The target was the M17 family peptidase N-terminal domain-containing protein from Pseudomonas aeruginosa.

Target sequence: MEFLVKSVRPETLKTATLVLAVGEGRKLGASAKAVDDATGGAISAVLKRGDLAGKVGQTLLLQSLPNLKAERVLLVGAGKERELGDRQYRKLASAVLSTLKGLAGADAALALGDLAVKGRDAHAKARLLVETLADGLYVFDRYKSQKAEPLKLKKLTLLADKADSAAVEQGSKEAQAIANGMALTRDLGNLPPNVCHPTFLGEQATGLAKQFKGLEV

Starting minibinder sequence: GKTTLLNLKEFKEFLDKYKPKIIFKKQISENFLLLIGKIEEDGKKKKLFMFIQEDDGEIFVTIYERIQ

The predicted pose of the binder on its target:
Amino acid sequence: MEFLVKSVRPETLKTATLVLAVGEGRKLGASAKAVDDATGGAISAVLKRGDLAGKVGQTLLLQSLPNLKAERVLLVGAGKERELGDRQYRKLASAVLSTLKGLAGADAALALGDLAVKGRDAHAKARLLVETLADGLYVFDRYKSQKAEPLKLKKLTLLADKADSAAVEQGSKEAQAIANGMALTRDLGNLPPNVCHPTFLGEQATGLAKQFKGLEV
Amino acid sequence: GKTTLLNLKEFKEFLDKYKPKIIFKKQISENFLLLIGKIEEDGKKKKLFMFIQEDDGEIFVTIYERIQ
């Protein structure tokens, strides 16, 4: 999975799926408002009909919206205004990923940067988001008779204001490093005991192994 | 268990302070190194999974600890 950060307006972006948060009570943040305006109120109309209440993690997929380069818009409920904490934010992110995994598109853009999470700055939000997404992408099927099909989704873009872009990028890199370590830990824990033995590498050190060759068994 | 994120300087300080006994070393890729070590802290023996990763010249070290 490739994680990217871009500082572009969501209503102008070409993507297979644009992800937008909506709050309970038909509350639209800046990104959702901009897309609603660009589409002639398409999001507002859906919410007015009651098609999405905006509870945390509820999703609704919209296709072929007018005046939009995005092929699809995925709405995700963010709950009540100012009540979104870490747990709810992870639930929201997990619901988004679960839906995206079932879609044909190879990319998605997450216009979630204007969504407030209690006690979290842009760096912390990016860490929470990417850790949750990367965790949900973990698959261990090495010894299964039927392997999961390869995921069509290859790229996830975090949309961020220019002022937050460096913080979001750093948070994303940190989250990916944490998630890579956790995935390897799970792989080691899921192997049969006779396969999951630590082994001494007799090979000549390259890359990071050469840089840290002073740390010997 | 708990996960700690360190930069390169912090990792060197961690190694100097705790002096883990390295029991396993494996290069996962050019940019990803696994170290498994043991420490004793407050009378408790802990196994450490130390994941050293590089991205654009920046070193990220994540440490997952498991109480034995």
């Amino acid at each position: 999975m490739e994680f990217l950060v871009k500082s572009v307006r969501p209503e102008t972006l070409k993507t297979a799926t644009l992800v937008l948060a909506v709050g309970e009570g038909r509350k639209l943040g800046a990104s959702a408002k901009a897309v609603d305006d660009a589409t002639g109120g398409a999001i507002s109309a859906v919410l007015k009909r009651g098609d999405l209440a905006g509870k945390v993690g509820q999703t609704l997929l919209l296709q072929s919206l007018p005046n939009l380069k995005a092929e699809r818009v995925l709405l995700v409920g963010a709950g009540k205004e100012r009540e979104l904490g870490d747990r709810q934010y992870r639930k929201l992110a997990s619901a988004v990923l679960s839906t995206l995994k079932g879609l044909a598109g190879a990319d998605a853009a997450l216009a979630l940067g204007d969504l407030a999470v209690k006690g979290r700055d842009a760096h912390a939000k990016a860490r929470l988001l990417v850790e949750t997404l990367a965790d949900g992408l973990y698959v261990f099927d090495r010894y299964k008779s039927q392997k999961a099909e390869p995921l069509k989704l290859k790229k996830l873009t975090l949309l961020a204001d220019k002022a937050d872009s460096a913080a979001v990028e750093q948070g994303s890199k940190e989250a990916q490093a944490i998630a890579n370590g956790m995935a390897l830990t799970r792989d080691l824990g899921n192997l049969p005991p006779n396969v999951c033995h630590p082994t001494f590498l007799g090979e000549q050190a390259t890359g990071l192994a050469k840089q840290f060759k002073g740390l010997e068994v | 268990g708990k996960t700690t994120l360190l930069n390169l300087k912090e990792f060197k300080e961690f190694l100097d302070k705790y002096k883990p006994k390295i029991i396993f070393k494996k290069q996962i890729s050019e940019n990803f190194l696994l170290l498994i070590g043991k420490i004793e802290e407050d009378g408790k023996k802990k196994k450490l999974f130390m994941f050293i990763q590089e991205d654009d010249g920046e070193i990220f070290v994540t440490i997952y600890e498991r109480i034995q």

All structures and effects described here were predicted by computation and scored at the binding interface, not measured.

The first step was F60L, in the binder's fifth strand, where F60 lay against K173, E174 and A177 of a target helix. The predicted effect was negative. The variant could not be placed reliably on the target, perhaps because leucine covers less of that helix than a flat aromatic ring. The starting design remained the baseline.

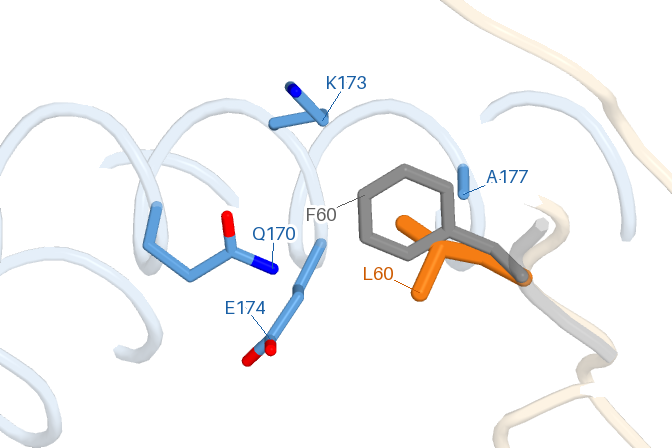
F60L is shown near target Q170, K173, E174 and A177, with the old side chain in gray, the new one in orange and target residues in blue. Each close-up shows one of several predicted models, with close polar atoms joined by dashes; a bond that most other predictions lack is treated as absent in the text.

I28G removed a side chain in the second strand that rested on target L184. This variant was inferior by the score and gave no trustworthy model of the complex. Glycine offers no side chain for packing and makes the backbone more flexible, which may have unsettled the strand.

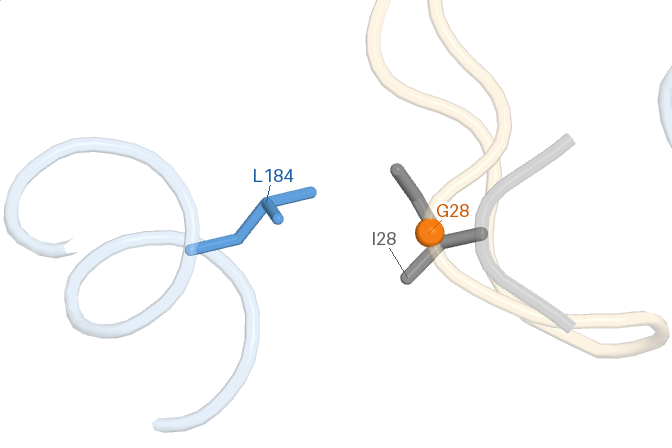
I28G is shown beside target L184.

Next door, Q27I replaced a glutamine that hydrogen-bonded to the backbone of target T206 and A209 and also leaned on A209. The predicted effect was neutral, and the mutation was not kept. Isoleucine still touched A209 but could not form those bonds, and binder K25 and L33 lost their packing against A209. The contacts do not explain why these losses cost so little.

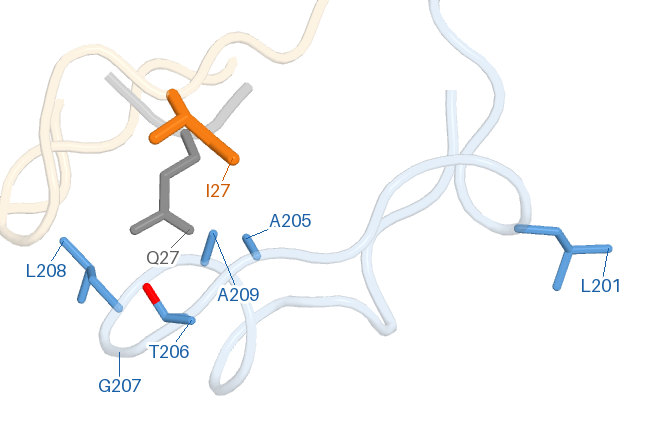
Q27I is shown with target L201 and the stretch from A205 to A209.

In the fourth strand, D55I changed an aspartate that sat against target K173. The predicted effect was strongly positive, and the variant became the baseline. I55 reached target Q176 and A177 as well as K173, while binder D56 gained packing against K173 and binder E58 formed a salt bridge to it. A nonpolar side chain probably suits this patch because the alanine and the carbon stems of lysine and glutamine together offer a greasy surface.

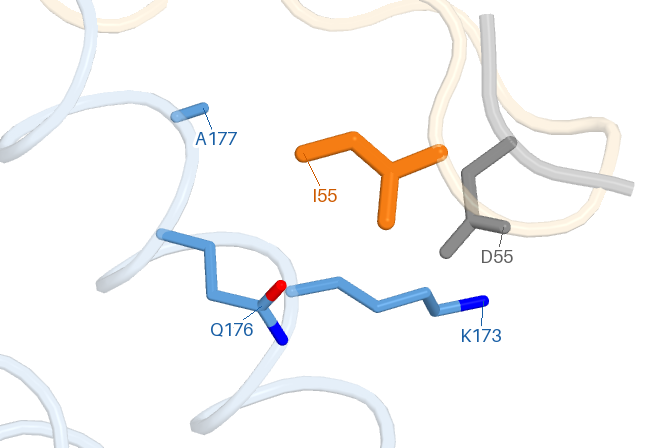
D55I is shown against target K173, Q176 and A177.

D56P altered the adjoining loop, where D56 contacted target K173. By the score it was far inferior to the new baseline, and no dependable bound arrangement emerged. Proline removes a negative charge near the lysine and restricts the backbone, so it may have distorted the turn between binder I55 and E58.

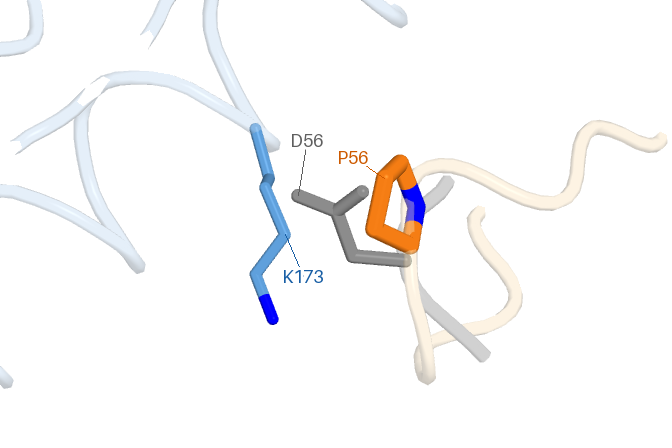
D56P is shown near target K173, with the variant laid onto the baseline's pose.

In another loop, E30Q removed the charge from a glutamate that only grazed target G207 and L208. The score was essentially unchanged, so E30 stayed. Q30 made a backbone-to-backbone hydrogen bond with target L208. Such a bond needs no particular side chain, and the charge here seemed to matter little.

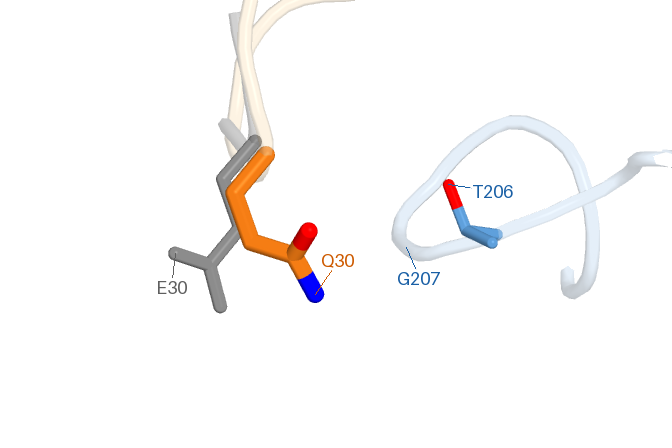
E30Q is shown next to target T206 and G207.

E58K reversed the charge of a fifth-strand residue that hydrogen-bonded to target Q170 and paired with target K173. The mutation had a negative predicted effect. Lysine preserved the bond to Q170 but lost the salt bridge, and placing a positive charge near K173 was the likely cost.

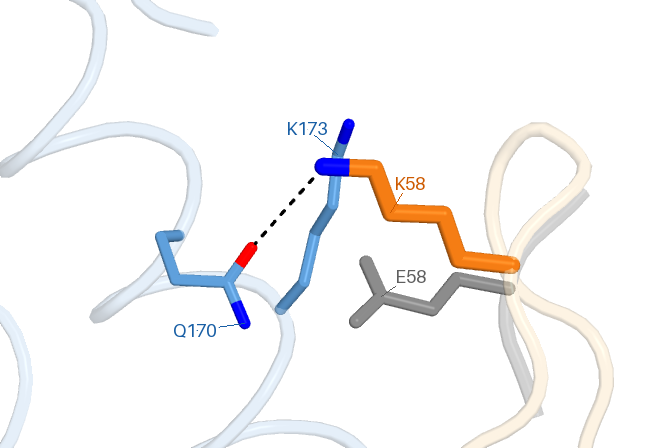
E58K is shown with target Q170 and K173.

The next step, F24L, replaced a second-strand phenylalanine in marginal contact with target V195 and V217. It proved superior by the score and joined D55I in the baseline. L24 settled against target P198. The smaller, more flexible side chain may have fitted this loop surface more closely than the rigid ring.

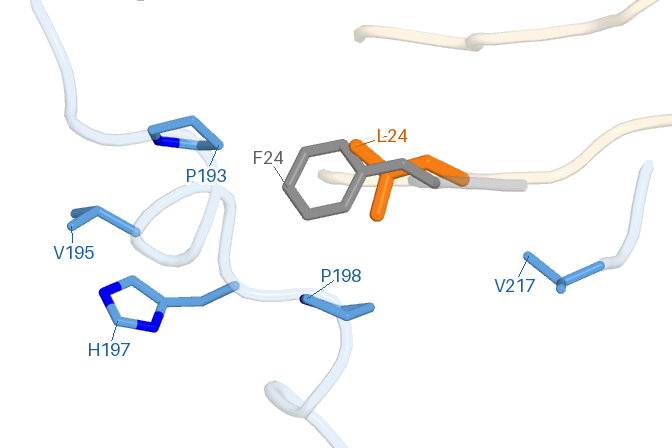
F24L is shown among target P193, V195, H197, P198 and V217.

I55F put an aromatic ring where isoleucine covered target K173, Q176 and A177. Here the predicted effect was negative. Phenylalanine touched the same residues, but the salt bridge to target K173 passed from binder E58 to binder D56. The extra bulk may have rearranged the side chains around the lysine without improving the fit.

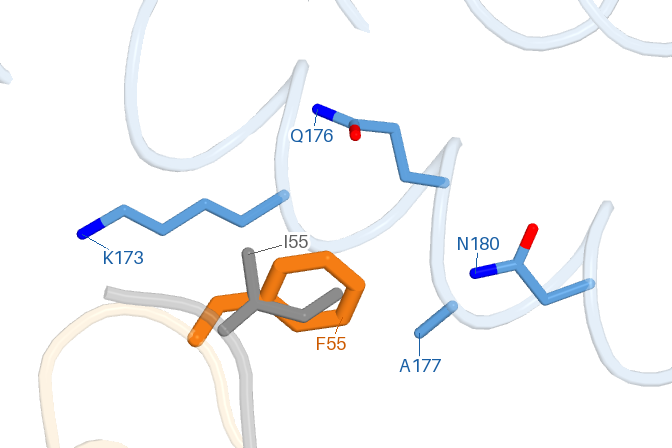
I55F is shown facing target K173, Q176, A177 and N180.

I28L exchanged the isoleucine on target L184 for its isomer. The result was inferior by the score. L28 still met L184, and binder F51 gained contact with target T185, but binder L34 lost contact with L184. Isoleucine branches at the beta carbon, next to the backbone, a shape that favors strands, and moving the branch outward probably disturbed the local packing.

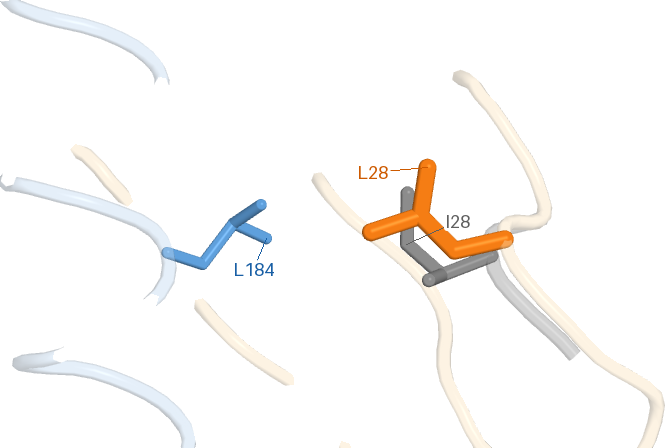
I28L is shown against target L184.

F60W enlarged the ring that lay across target K173, E174 and A177. Its predicted effect was strongly negative, and the complex could not be modelled with confidence. Tryptophan may have been too large for the space. Since leucine had also fared worse, the site appeared to favor the size and shape of phenylalanine.

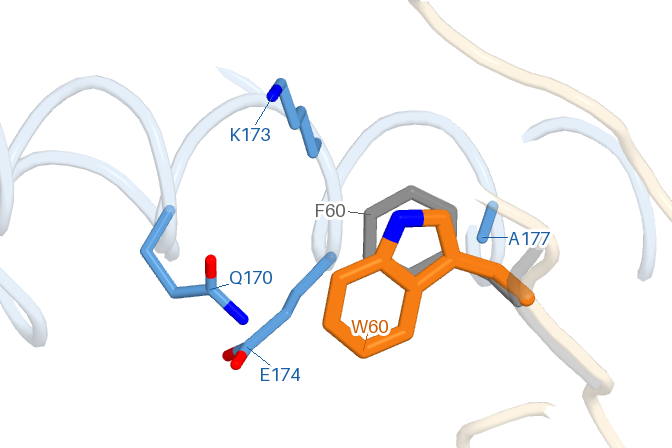
F60W is shown beside target Q170, K173, E174 and A177.

In the second strand, I22V shortened a side chain that rested on target E216 and V217. The score placed this variant as inferior to the baseline. Valine only brushed those residues and target L215, and binder K25 lost its hydrogen bond to the L215 backbone. Isoleucine's extra reach probably helped hold this end of the target chain against the binder.

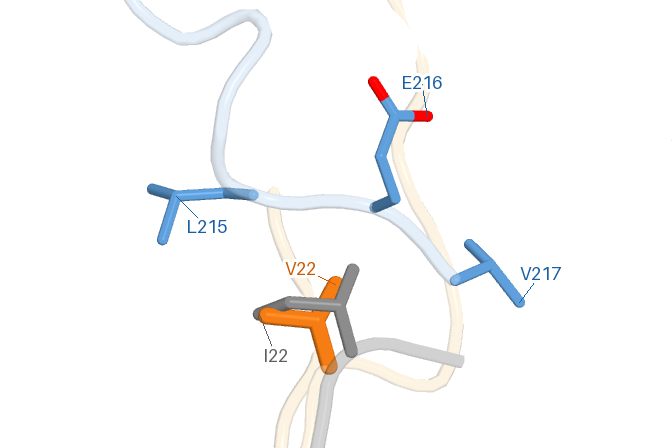
I22V is shown with target L215, E216 and V217.

L8W changed a leucine in the binder's helix that touched target F212. The predicted effect was negative. Tryptophan kept that contact and binder Q53 gained packing against target N180, but binder L15 came away from target L215, and binder I22 from target E216 and V217. The large ring plausibly pushed the target's terminal segment out of place.

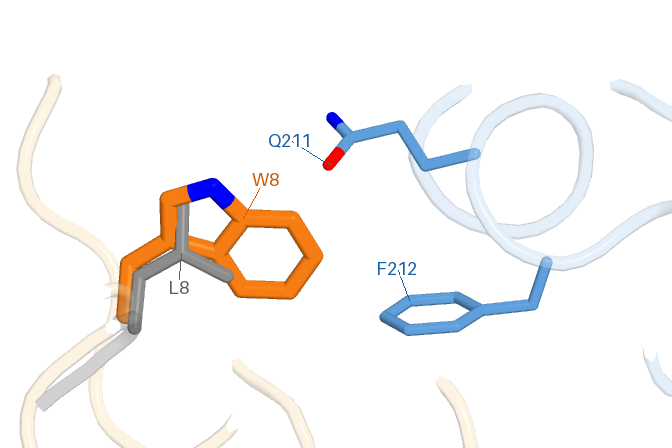
L8W is shown near target Q211 and F212.

I28V trimmed the isoleucine that lay against target L184. The variant scored about level with the baseline and was not carried forward. Valine hardly reached L184, yet it was tolerated where leucine, which kept the contact, and glycine were not. This suggested that beta-branching mattered more at position 28 than direct contact with the target.

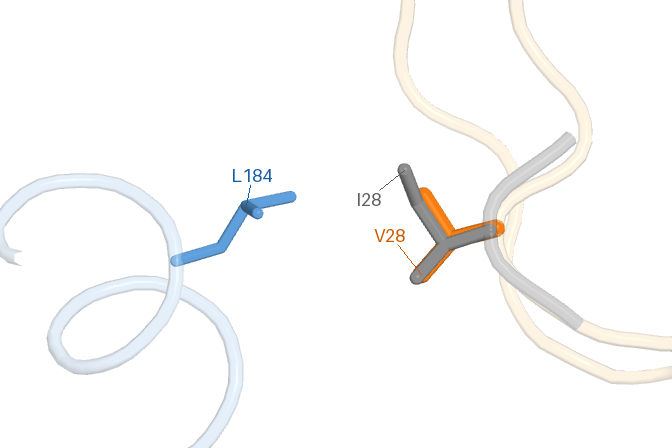
I28V is shown next to target L184.

In the first strand, L5I replaced a leucine that leaned on target E174. This step was inferior by the score. Isoleucine retained E174 and added target I178, so the contacts alone do not account for the result. Touching more of the target did not guarantee a better prediction.

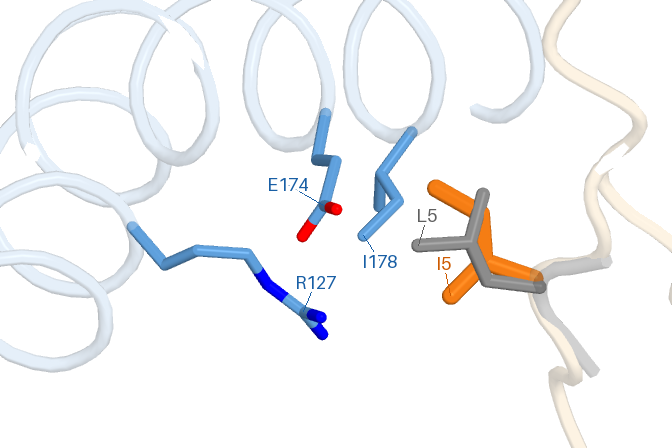
L5I is shown with target R127, E174 and I178.

I55Y substituted tyrosine for the isoleucine on target K173, Q176 and A177. A large negative effect was predicted, and the binder's placement became uncertain. Tyrosine adds a polar hydroxyl to the bulk of phenylalanine. Taken together, the residues seen at position 55 pointed to a preference for a compact nonpolar side chain.

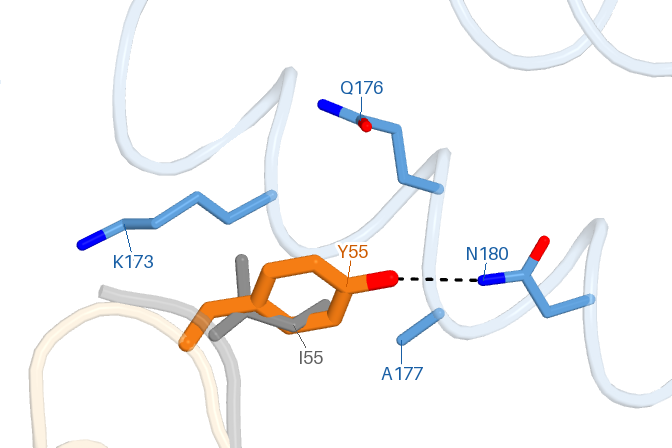
I55Y is shown against target K173, Q176, A177 and N180.

T62V swapped a hydroxyl for a methyl group in the fifth strand, where threonine contacted target A177 and I178. The predicted effect was positive, and the mutation entered the baseline. Valine has nearly the same shape and touched the same residues. The gain likely came from matching their nonpolar surface without partly burying a hydroxyl.

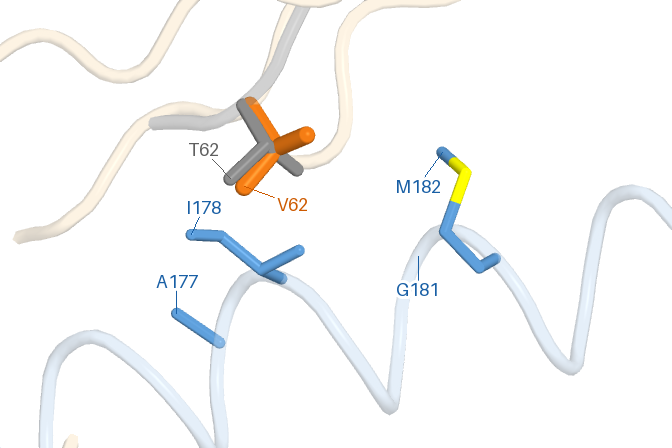
T62V is shown facing target A177, I178, G181 and M182.

In the third strand, L34F enlarged a leucine that sat on target L184. The predicted effect was neutral, so L34 was retained. Phenylalanine extended to target L188 as well, and binder I59 gained contact with target L208. However, binder F49 lost target L188, binder Y64 lost target T185, and binder Q27 lost its hydrogen bond to target A209. The gains and losses may have cancelled.

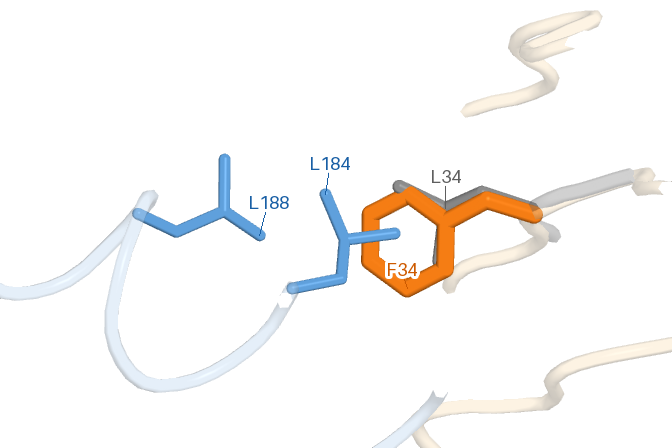
L34F is shown beside target L184 and L188.

The best design of the series carried F24L/D55I/T62V. It was far superior to the start by the score, and its interface was predicted with confidence.

Final sequence: GKTTLLNLKEFKEFLDKYKPKIILKKQISENFLLLIGKIEEDGKKKKLFMFIQEIDGEIFVVIYERIQ

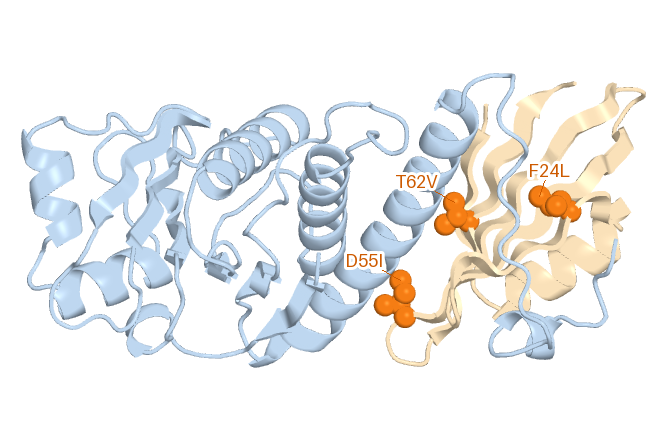
The whole final complex is shown with the target in pale blue, the binder in pale orange and the side chains of F24L/D55I/T62V as orange spheres.

Overall, the predictions favored a binder that laid well-fitted nonpolar side chains along the target helix running through K173, A177, I178 and L184. On the binder, this meant isoleucine at 55, which gave the largest gain, phenylalanine at 60, valine at 62 and a beta-branched residue at 28. Binder F32, L34, F49, F51 and Y64 covered the stretch from target N180 to L188. At the polar edge, glutamate was preferred to lysine at binder position 58, where it paired with target K173.

A second area of contact involved target L208, A209, F212 and the segment from L215 to V217. There the predictions favored leucine at binder position 8 and isoleucine at 22, with leucine at 24 nearby. Binder F11, L15, L33, L35 and I52 supplied further packing, and binder K25 bonded to the target backbone and to target E216, though none of these was varied. Binder positions 27, 30 and 34 tolerated the substitutions tried.

The predictions disfavored added bulk at binder positions 8, 55 and 60, smaller side chains at 22 and 60, and isoleucine in place of leucine at 5. They also went against glycine or leucine at 28, proline at 56, and a positive charge facing target K173.